Designing a minibinder against SdhE

A tryptophan, with its broad ring and its hydrogen-bonding NH, sits among several arginines on the surface of our target, the FAD assembly factor SdhE from Gammaproteobacteria. We approach this site with a 94-residue helical minibinder. Every structure and every effect on binding here is computed rather than measured.

The target sequence: MSEKARIRWLCRRGMKELDVLLERFVSIEYDDLDEREQTGLRELVEMEDPDLYALVMGRMEPETAVHADLLSRIRQFQRPQGTAR

The starting binder: SSLKEIIKKILKEGLKYDKYFSKEIREDFIYFKEELEELIEKKDFRLAYRRLNVFINFVENSVPPSKNKKKFLKLLKKLKKVVIKLIKEYEASQ

Predicted complex (target, then binder):
């Protein structure tokens, strides 16, 4: 039982494009995050869906530098179709 | 209420499926169960319903076909009916 598993569950929003980005980010980068970054990620995924969606899509400015950095890294998992699934 | 007791019973029965699914599915169910129980206690039944649908959809799309998958989904759909009933009773009382 781990914080990563809880975060992975919270990343499942039922919103296709958001779920893919969050799932990929957590799968690939979570274990390399330090404690400050893991806390920032928890804060993001504990937000309500409209706020998280607006932040990820760049329609709302993040409140902290840690959130800004995480969101930038999450957006890098916006596919290209050429990546293996 | 008796509906909350039925929900707890269904969730407990769901734990019997832990050994048939991947580690990811088992962990997701455990945290889904914890989240659902918290939402029921807080009387946020509509959010509980949405989170249950997210979990059902995840199981439908991510778990390979099997008899145990079908049984687990049947149990979750039973849970869904109970949550709907809880919503109706609560909102009728508001």
């Amino acid at each position: 039982m781990s914080e990563k598993a809880r975060i992975r569950w919270l990343c499942r929003r039922g919103m296709k494009e958001l779920d893919v980005l969050l799932e990929r980010f957590v799968s690939i980068e979570y274990d390399d995050l330090d404690e400050r970054e893991q806390t920032g990620l928890r804060e993001l995924v504990e937000m309500e869906d409209p706020d998280l969606y607006a932040l990820v899509m760049g329609r709302m400015e993040p409140e902290t530098a840690v959130h800004a950095d995480l969101l930038s890294r999450i957006r890098q998992f916006q596919r290209p179709q050429g990546t293996a699934r | 209420s008796s509906l909350k007791e039925i929900i707890k019973k269904i969730l407990k029965e769901g734990l019997k499926y832990d050994k048939y699914f991947s580690k990811e599915i088992r962990e997701d169910f455990i945290y889904f169960k914890e989240e659902l129980e918290e939402l029921i206690e807080k009387k946020d039944f509509r959010l509980a319903y949405r989170r249950l649908n997210v979990f059902i959809n995840f199981v439908e799309n991510s778990v390979p076909p099997s008899k145990n998958k079908k049984k687990f989904l049947k149990l979750l759909k039973k849970l869904k009916k109970v949550v709907i009933k809880l919503i109706k009773e609560y909102e009728a009382s508001q």

The binder's second and third helices meet the target around its Trp9 and Arg12. Each new design is made from, and compared with, the best one so far, which we call the working design.

Problem. Binder Glu24, on helix 2, forms salt bridges with target Arg8 and Arg12. Binder Arg51, on helix 3, lies against target Trp9 and hydrogen-bonds to the backbone of Arg12. Tell me, does aspartate in place of Glu24, with tryptophan in place of Arg51, leave predicted binding better or worse?

Solution. Far worse, with no reliable placement of the binder. The shorter acid may fall short of the arginines, and tryptophan may miss the backbone hydrogen bond, but we cannot separate the two effects.

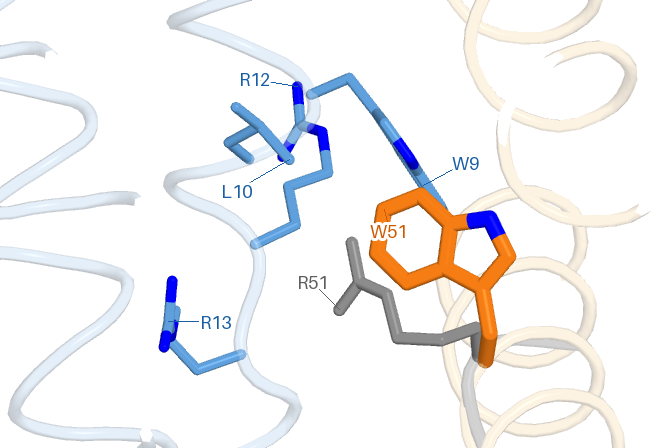
Tryptophan in place of binder Arg51, overlaid on the earlier pose, with the old side chain gray, the new one orange, and target Trp9, Leu10, Arg12 and Arg13 blue. Here and below, any dashes link polar atoms that lie close in one sampled model; the text follows the consensus of the predictions, so the two can differ.

Problem. Binder Phe55 sits one turn along from Arg51, and both touch target Trp9. Would leucine in place of Arg51 and tryptophan in place of Phe55 make the binder better?

Solution. Probably not; the prediction is much worse, and no convincing complex forms. Leucine's side chain cannot donate a hydrogen bond, and the larger ring may crowd Trp9.

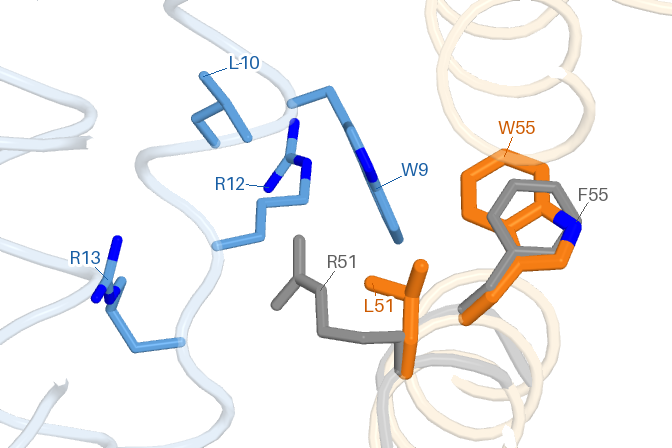
Leucine in place of Arg51 and tryptophan in place of Phe55, overlaid on the earlier pose beside target Trp9 and Arg12.

Problem. On helix 2, binder Glu27 touches target Ala5 and pairs with Arg8. Hypothetically, would arginine in place of Glu27, again with tryptophan in place of Phe55 beside target Trp9, make binding worse or better?

Solution. Predicted binding is far worse, and the binder's position is uncertain. A positive charge facing Arg8 plausibly turns attraction into repulsion, though the tryptophan may share the blame.

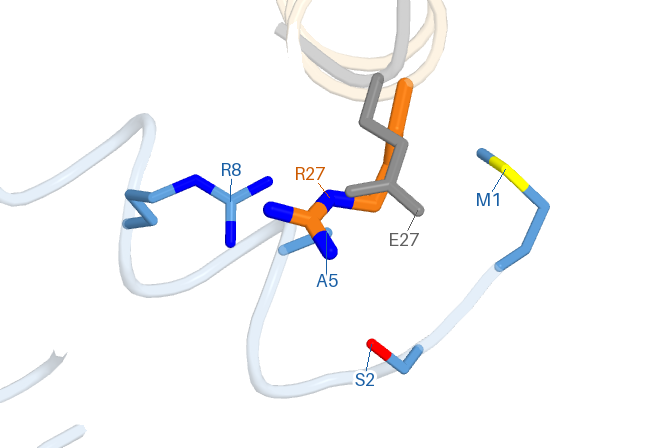
Arginine in place of Glu27, overlaid on the earlier pose near target Ala5 and Arg8.

Problem. On binder helix 3, Phe55 rests against target Trp9 and Phe58 against target Arg12. What is the impact of lysine in place of Phe55 and glutamine in place of Phe58?

Solution. Computed binding strength falls sharply, leaving no dependable structure to inspect. Exchanging rings for flexible polar chains probably removes useful packing, though we cannot say which loss matters more.

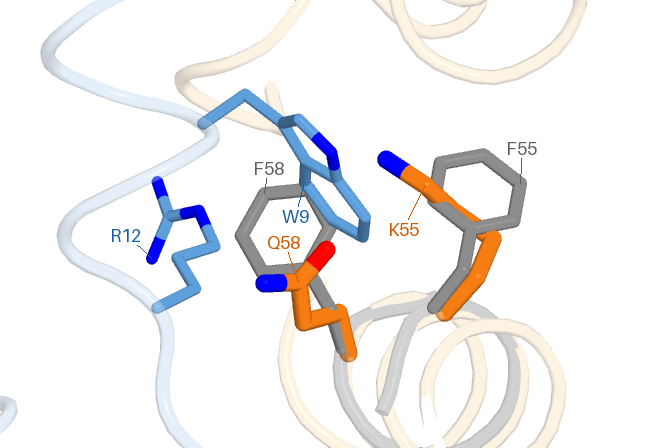
Lysine in place of Phe55 and glutamine in place of Phe58, overlaid on the earlier pose with target Trp9 and Arg12.

Problem. Return to binder Arg51, with its contacts to target Trp9 and the Arg12 backbone. If you tried only glutamine in place of Arg51, what would you anticipate?

Solution. A large predicted decline, with no settled binding arrangement. This time the loss belongs to one position. Glutamine can donate hydrogen bonds, so arginine's reach, or its flat, charged end beside the tryptophan ring, may be what counts.

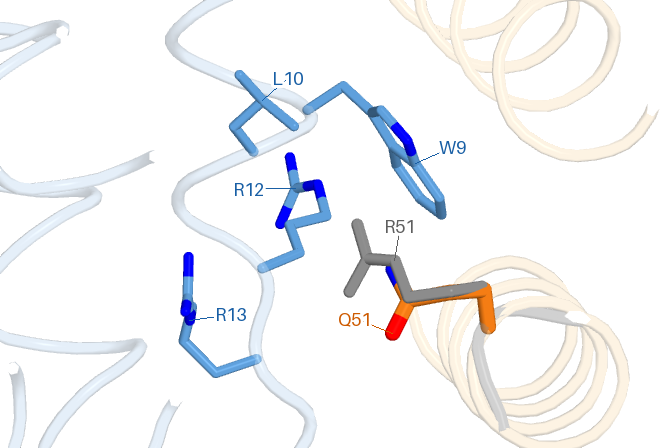
Glutamine in place of Arg51, overlaid on the earlier pose near target Trp9 and Arg12.

Problem. Binder Val54, on helix 3, nestles against target Arg12 and Arg13. What is serine in place of Val54 likely to do to binding?

Solution. It is predicted to diminish it greatly, and the binder no longer docks convincingly. Serine is smaller and polar, so it probably fails to fill the space that valine's methyl groups occupy.

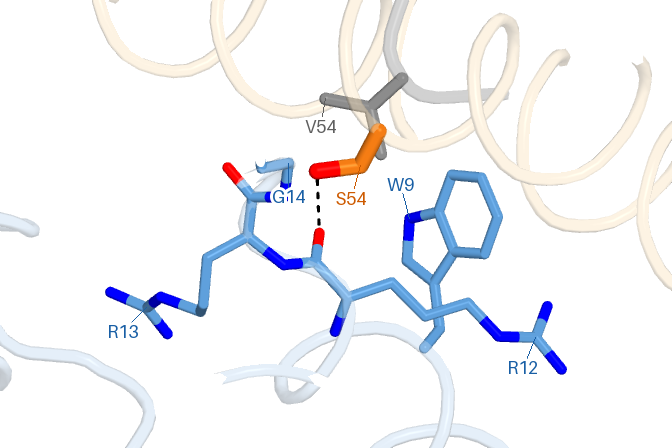
Serine in place of Val54, with target Trp9, Arg12, Arg13 and Gly14.

Problem. Binder Asp18, on helix 1, has no consistent contact with the target, while Phe58 leans on target Arg12. Tell me whether serine in place of Asp18 and arginine in place of Phe58 leave predicted binding better or worse.

Solution. Better, and both enter the working design. Binder Arg58 still lies against Arg12, despite their like charges, and binder Glu24 is no longer close to the similarly charged target Glu23. That relief may help, but the contacts do not clearly explain the gain, and neither replacement can claim it alone.

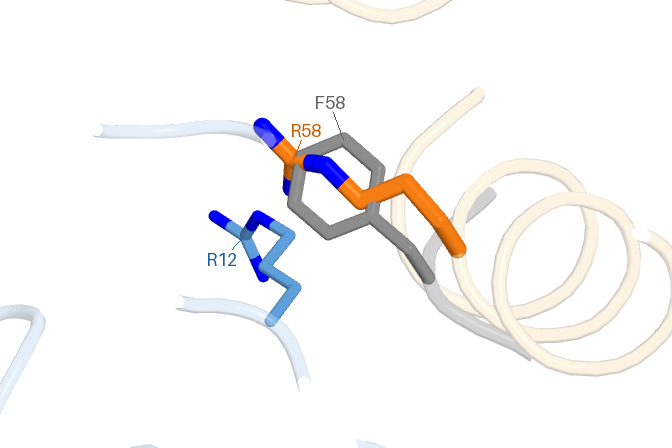
Arginine in place of Phe58, beside target Arg12.

Problem. Binder Glu35, on helix 2, hydrogen-bonds to target Trp9. Would tryptophan in place of Glu35 make the binder better?

Solution. Probably not; it looks far worse in the prediction, which yields no trustworthy complex. Glutamate can accept a hydrogen bond from the target ring's NH, whereas tryptophan presumably forfeits that bond and adds awkward bulk.

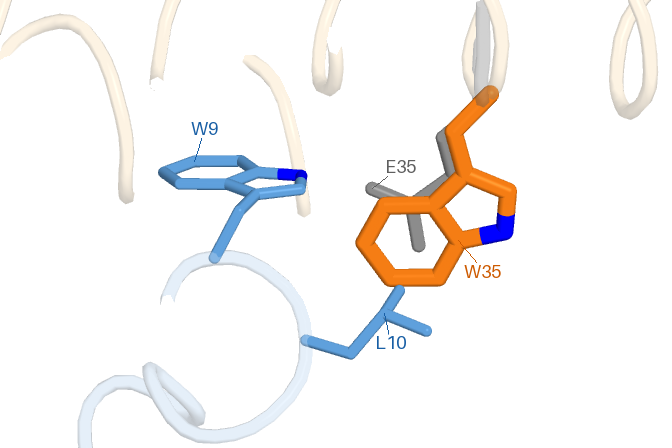
Tryptophan in place of Glu35, overlaid on the earlier pose with target Trp9 and Leu10.

Problem. Binder Tyr31, on helix 2, touches target Met1, Ala5, Arg6 and Trp9 and hydrogen-bonds to the backbone of Ser2. Binder Val54 now touches target Trp9 and Arg12. Would tryptophan in place of Tyr31 and glutamate in place of Val54 make binding worse or better?

Solution. Much worse, as modelled, with the binder's placement unresolved. Tryptophan lacks tyrosine's hydroxyl, and glutamate puts a charge where a small hydrocarbon fits. Either could be responsible.

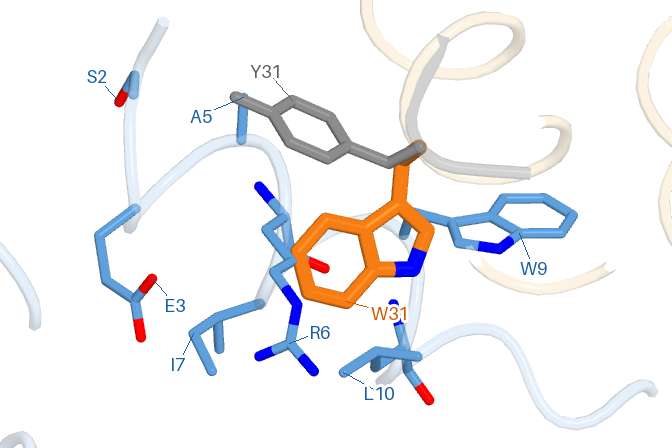
Tryptophan in place of Tyr31, overlaid on the earlier pose near target Ser2, Ala5, Arg6 and Trp9.

Problem. Binder Leu47, on helix 3, makes no lasting contact with the target. Can you identify the impact of lysine in place of Leu47?

Solution. Predicted binding strength increases greatly, and the lysine joins the working design. It forms a salt bridge with target Glu48, in a loop. The likely benefit is that a long, positive side chain extends the interface to an acid that leucine cannot engage.

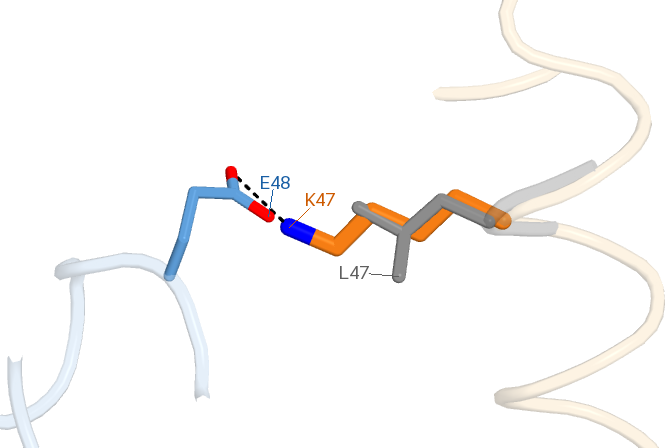
Lysine in place of Leu47, with target Glu48.

Problem. Binder Glu27 meets target Ala5 and Arg8, while Tyr31 spans target residues from Met1 to Trp9. What would you anticipate from tyrosine in place of Glu27 and histidine in place of Tyr31?

Solution. A decline in predicted binding. Tyr27 only grazes Ala5 and has no salt bridge to Arg8. His31 stays against target Ala5, Arg6 and Trp9 but loses Met1 and the Ser2 hydrogen bond. The working design's salt bridge from binder Glu34 to target Arg6 also disappears. The smaller ring seems to do only part of tyrosine's job, though any of these losses could contribute.

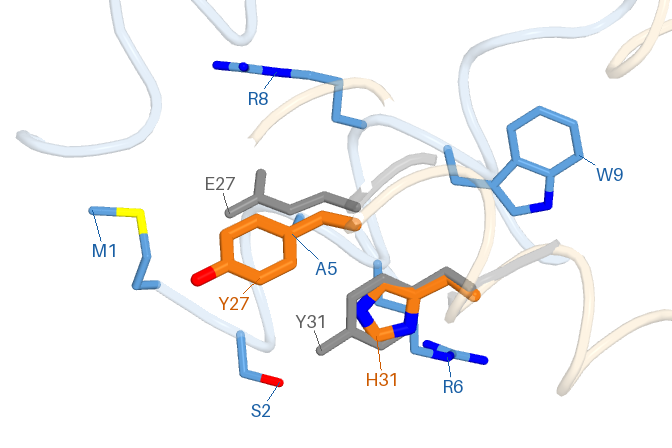
Histidine in place of Tyr31 and tyrosine in place of Glu27, with target Met1, Ser2, Ala5, Arg6, Arg8 and Trp9.

Problem. Binder Val54 sits against target Trp9 and Arg12. What is tryptophan in place of Val54 likely to do?

Solution. Modelled binding drops steeply, and no clear docking emerges. Taken with the serine result, this suggests a snug space that needs nonpolar filling but cannot take a large ring.

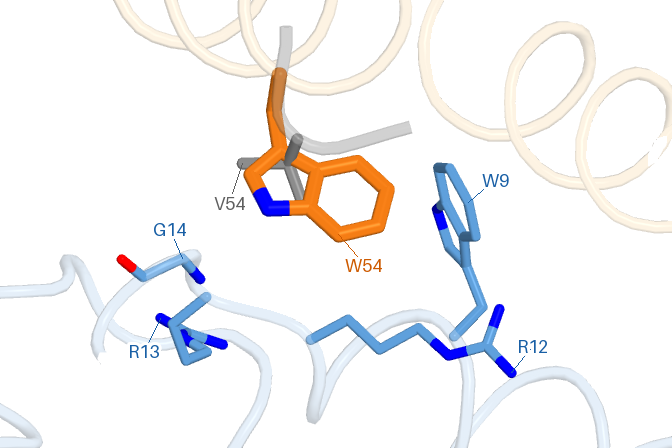
Tryptophan in place of Val54, with target Trp9, Arg12, Arg13 and Gly14.

Problem. Binder Tyr31 has target Arg6 among its neighbours, and binder Arg58 lies beside target Arg12. Does aspartate in place of both Tyr31 and Arg58 leave predicted binding better or worse?

Solution. Far worse, without a credible complex. Acids near arginines sound attractive, but short aspartates probably cannot replace the packing of a ring and a long chain.

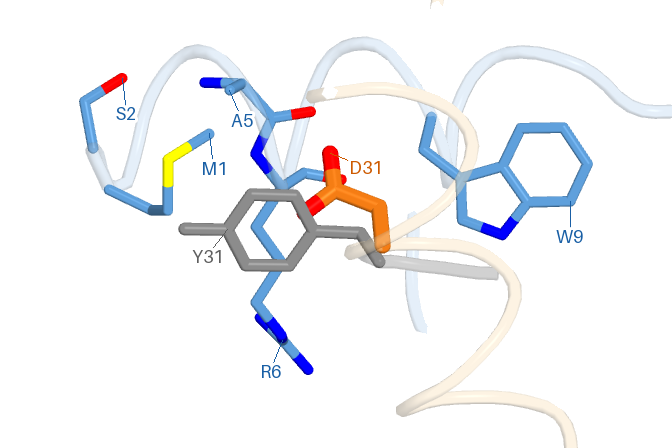
Aspartate in place of Tyr31, overlaid on the earlier pose near target Met1, Ser2, Ala5, Arg6 and Trp9.

Problem. On binder helix 2, Asp28 and Phe32 both touch target Trp9, and Asp28 also pairs with target Arg12. Would methionine in place of Asp28 and histidine in place of Phe32 make the binder better?

Solution. Probably not; the computed result is much worse, and the binder cannot be placed with confidence. Methionine cannot keep the salt bridge, and histidine may make a poorer wall around Trp9.

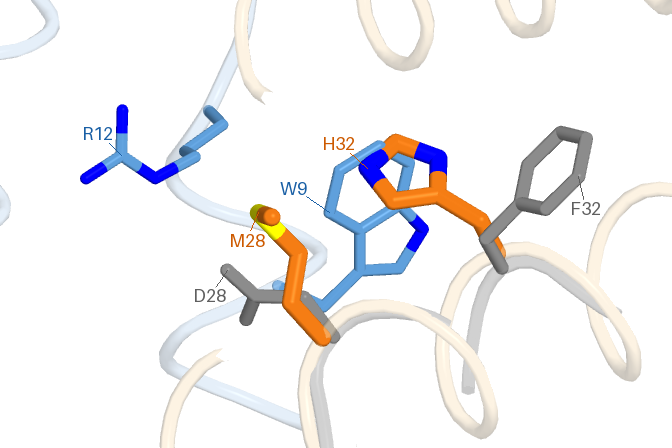
Methionine in place of Asp28 and histidine in place of Phe32, overlaid on the earlier pose with target Trp9 and Arg12.

Problem. Binder Glu27 and Glu34, both on helix 2, form salt bridges with target Arg8 and Arg6 respectively. Hypothetically, would tryptophan in place of Glu27 and glycine in place of Glu34 make binding worse or better?

Solution. Far worse, by prediction. Trp27 rests on target Met1 and Ala5, Gly34 holds no regular contact, and both bridges are gone. The ring's packing apparently cannot make up the difference, and glycine may also loosen the helix.

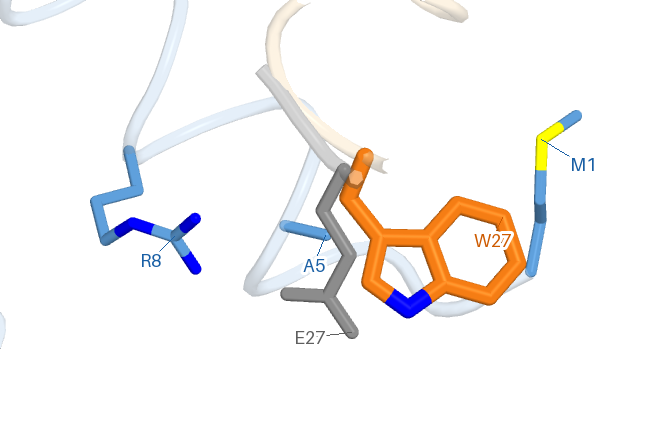
Tryptophan in place of Glu27, with target Met1, Ala5 and Arg8.

Problem. Binder Ile30, on helix 2, touches target Met1, while binder Asp44, in a loop, has no stable target partner. What is the impact of tyrosine in place of Ile30 and arginine in place of Asp44?

Solution. Predicted binding strength increases, and we carry both forward. Tyr30 keeps the Met1 contact, and Arg44 joins binder Lys47 in pairing with target Glu48, although binder Glu34 loses its bridge to target Arg6. Turning a negative charge positive near Glu48 is a plausible reason, but the tyrosine may contribute too.

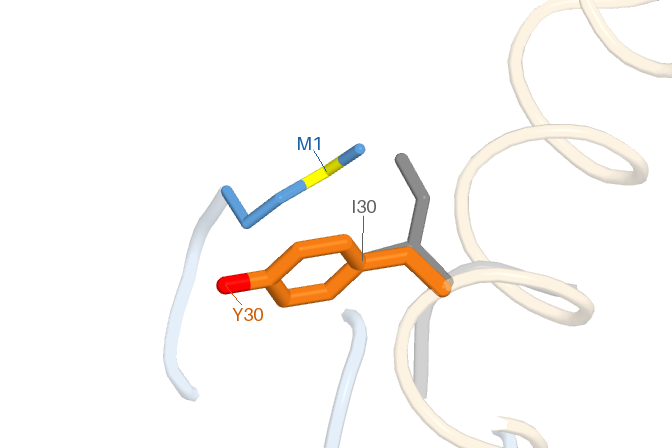
Tyrosine in place of Ile30, beside target Met1.

Problem. Binder Tyr31 still reaches across the target from Met1 to Trp9, and Arg58 still meets target Arg12. If you tried serine in place of Tyr31 and glutamine in place of Arg58, what would you anticipate?

Solution. A steep predicted decline, with no well-defined complex. Serine keeps a hydroxyl but lacks the ring's reach and surface. Any relief of repulsion at position 58 seems outweighed by lost packing at one or both sites.

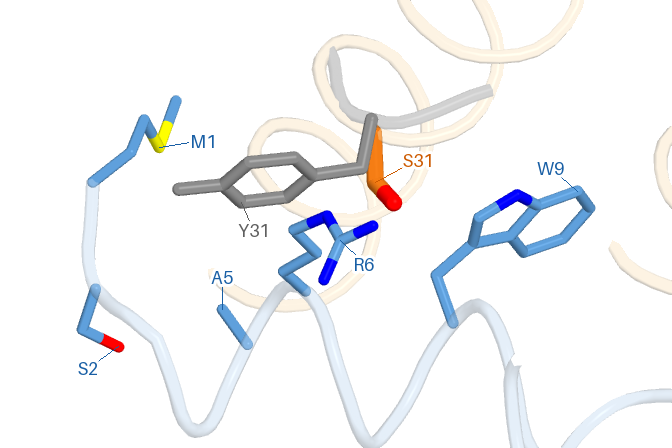
Serine in place of Tyr31, overlaid on the earlier pose near target Met1, Ser2, Ala5, Arg6 and Trp9.

Problem. Binder Val54 remains against target Trp9 and Arg12. What is isoleucine in place of Val54 likely to do?

Solution. Likely nothing; predicted binding is about equal, and we keep valine. Isoleucine retains Trp9 and trades Arg12 for target Arg13 and Gly14. It probably fits because, unlike serine or tryptophan, it closely resembles valine in size and branching.

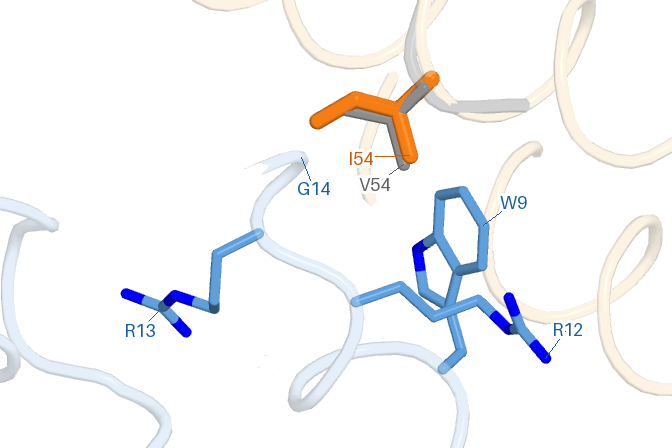
Isoleucine in place of Val54, with target Trp9, Arg12, Arg13 and Gly14.

The best design overall has serine in place of Asp18, tyrosine in place of Ile30, arginine in place of Asp44, lysine in place of Leu47 and arginine in place of Phe58. Its interface is confidently modelled, and it is predicted to bind far better than the start.

Its sequence: SSLKEIIKKILKEGLKYSKYFSKEIREDFYYFKEELEELIEKKRFRKAYRRLNVFINRVENSVPPSKNKKKFLKLLKKLKKVVIKLIKEYEASQ

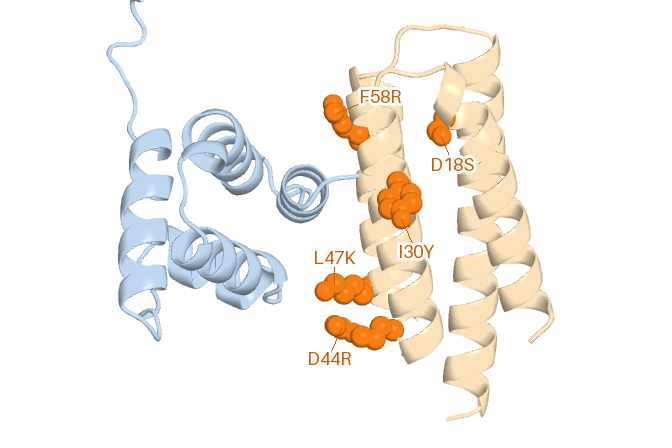
The whole final complex, with the target pale blue, the binder pale orange, and side chains that differ from the start as orange spheres.

So what does this target want? The predictions favor enclosing its Trp9 with binder Tyr31, Phe32 and Phe55, together with a hydrogen-bond acceptor such as glutamate at 35, a compact branched hydrocarbon at 54, and an arginine at 51 that also reaches the target's Arg12 backbone. Single replacements support the choices at 35, 51 and 54, while the evidence for the aromatic rings comes from paired replacements.

Around that core, the predictions favor binder acids at 27 and 28 for target Arg8 and Arg12, and long positive side chains at 47, and probably 44, for target Glu48. Binder Tyr30 and Arg58 supply packing against target Met1 and Arg12, though their separate worth is unknown. The designs to avoid, as far as these models tell us, are those that put bulky rings around Trp9, shrink binder Tyr31 or Arg51, make position 54 polar, or give up the acids at 27 and 28.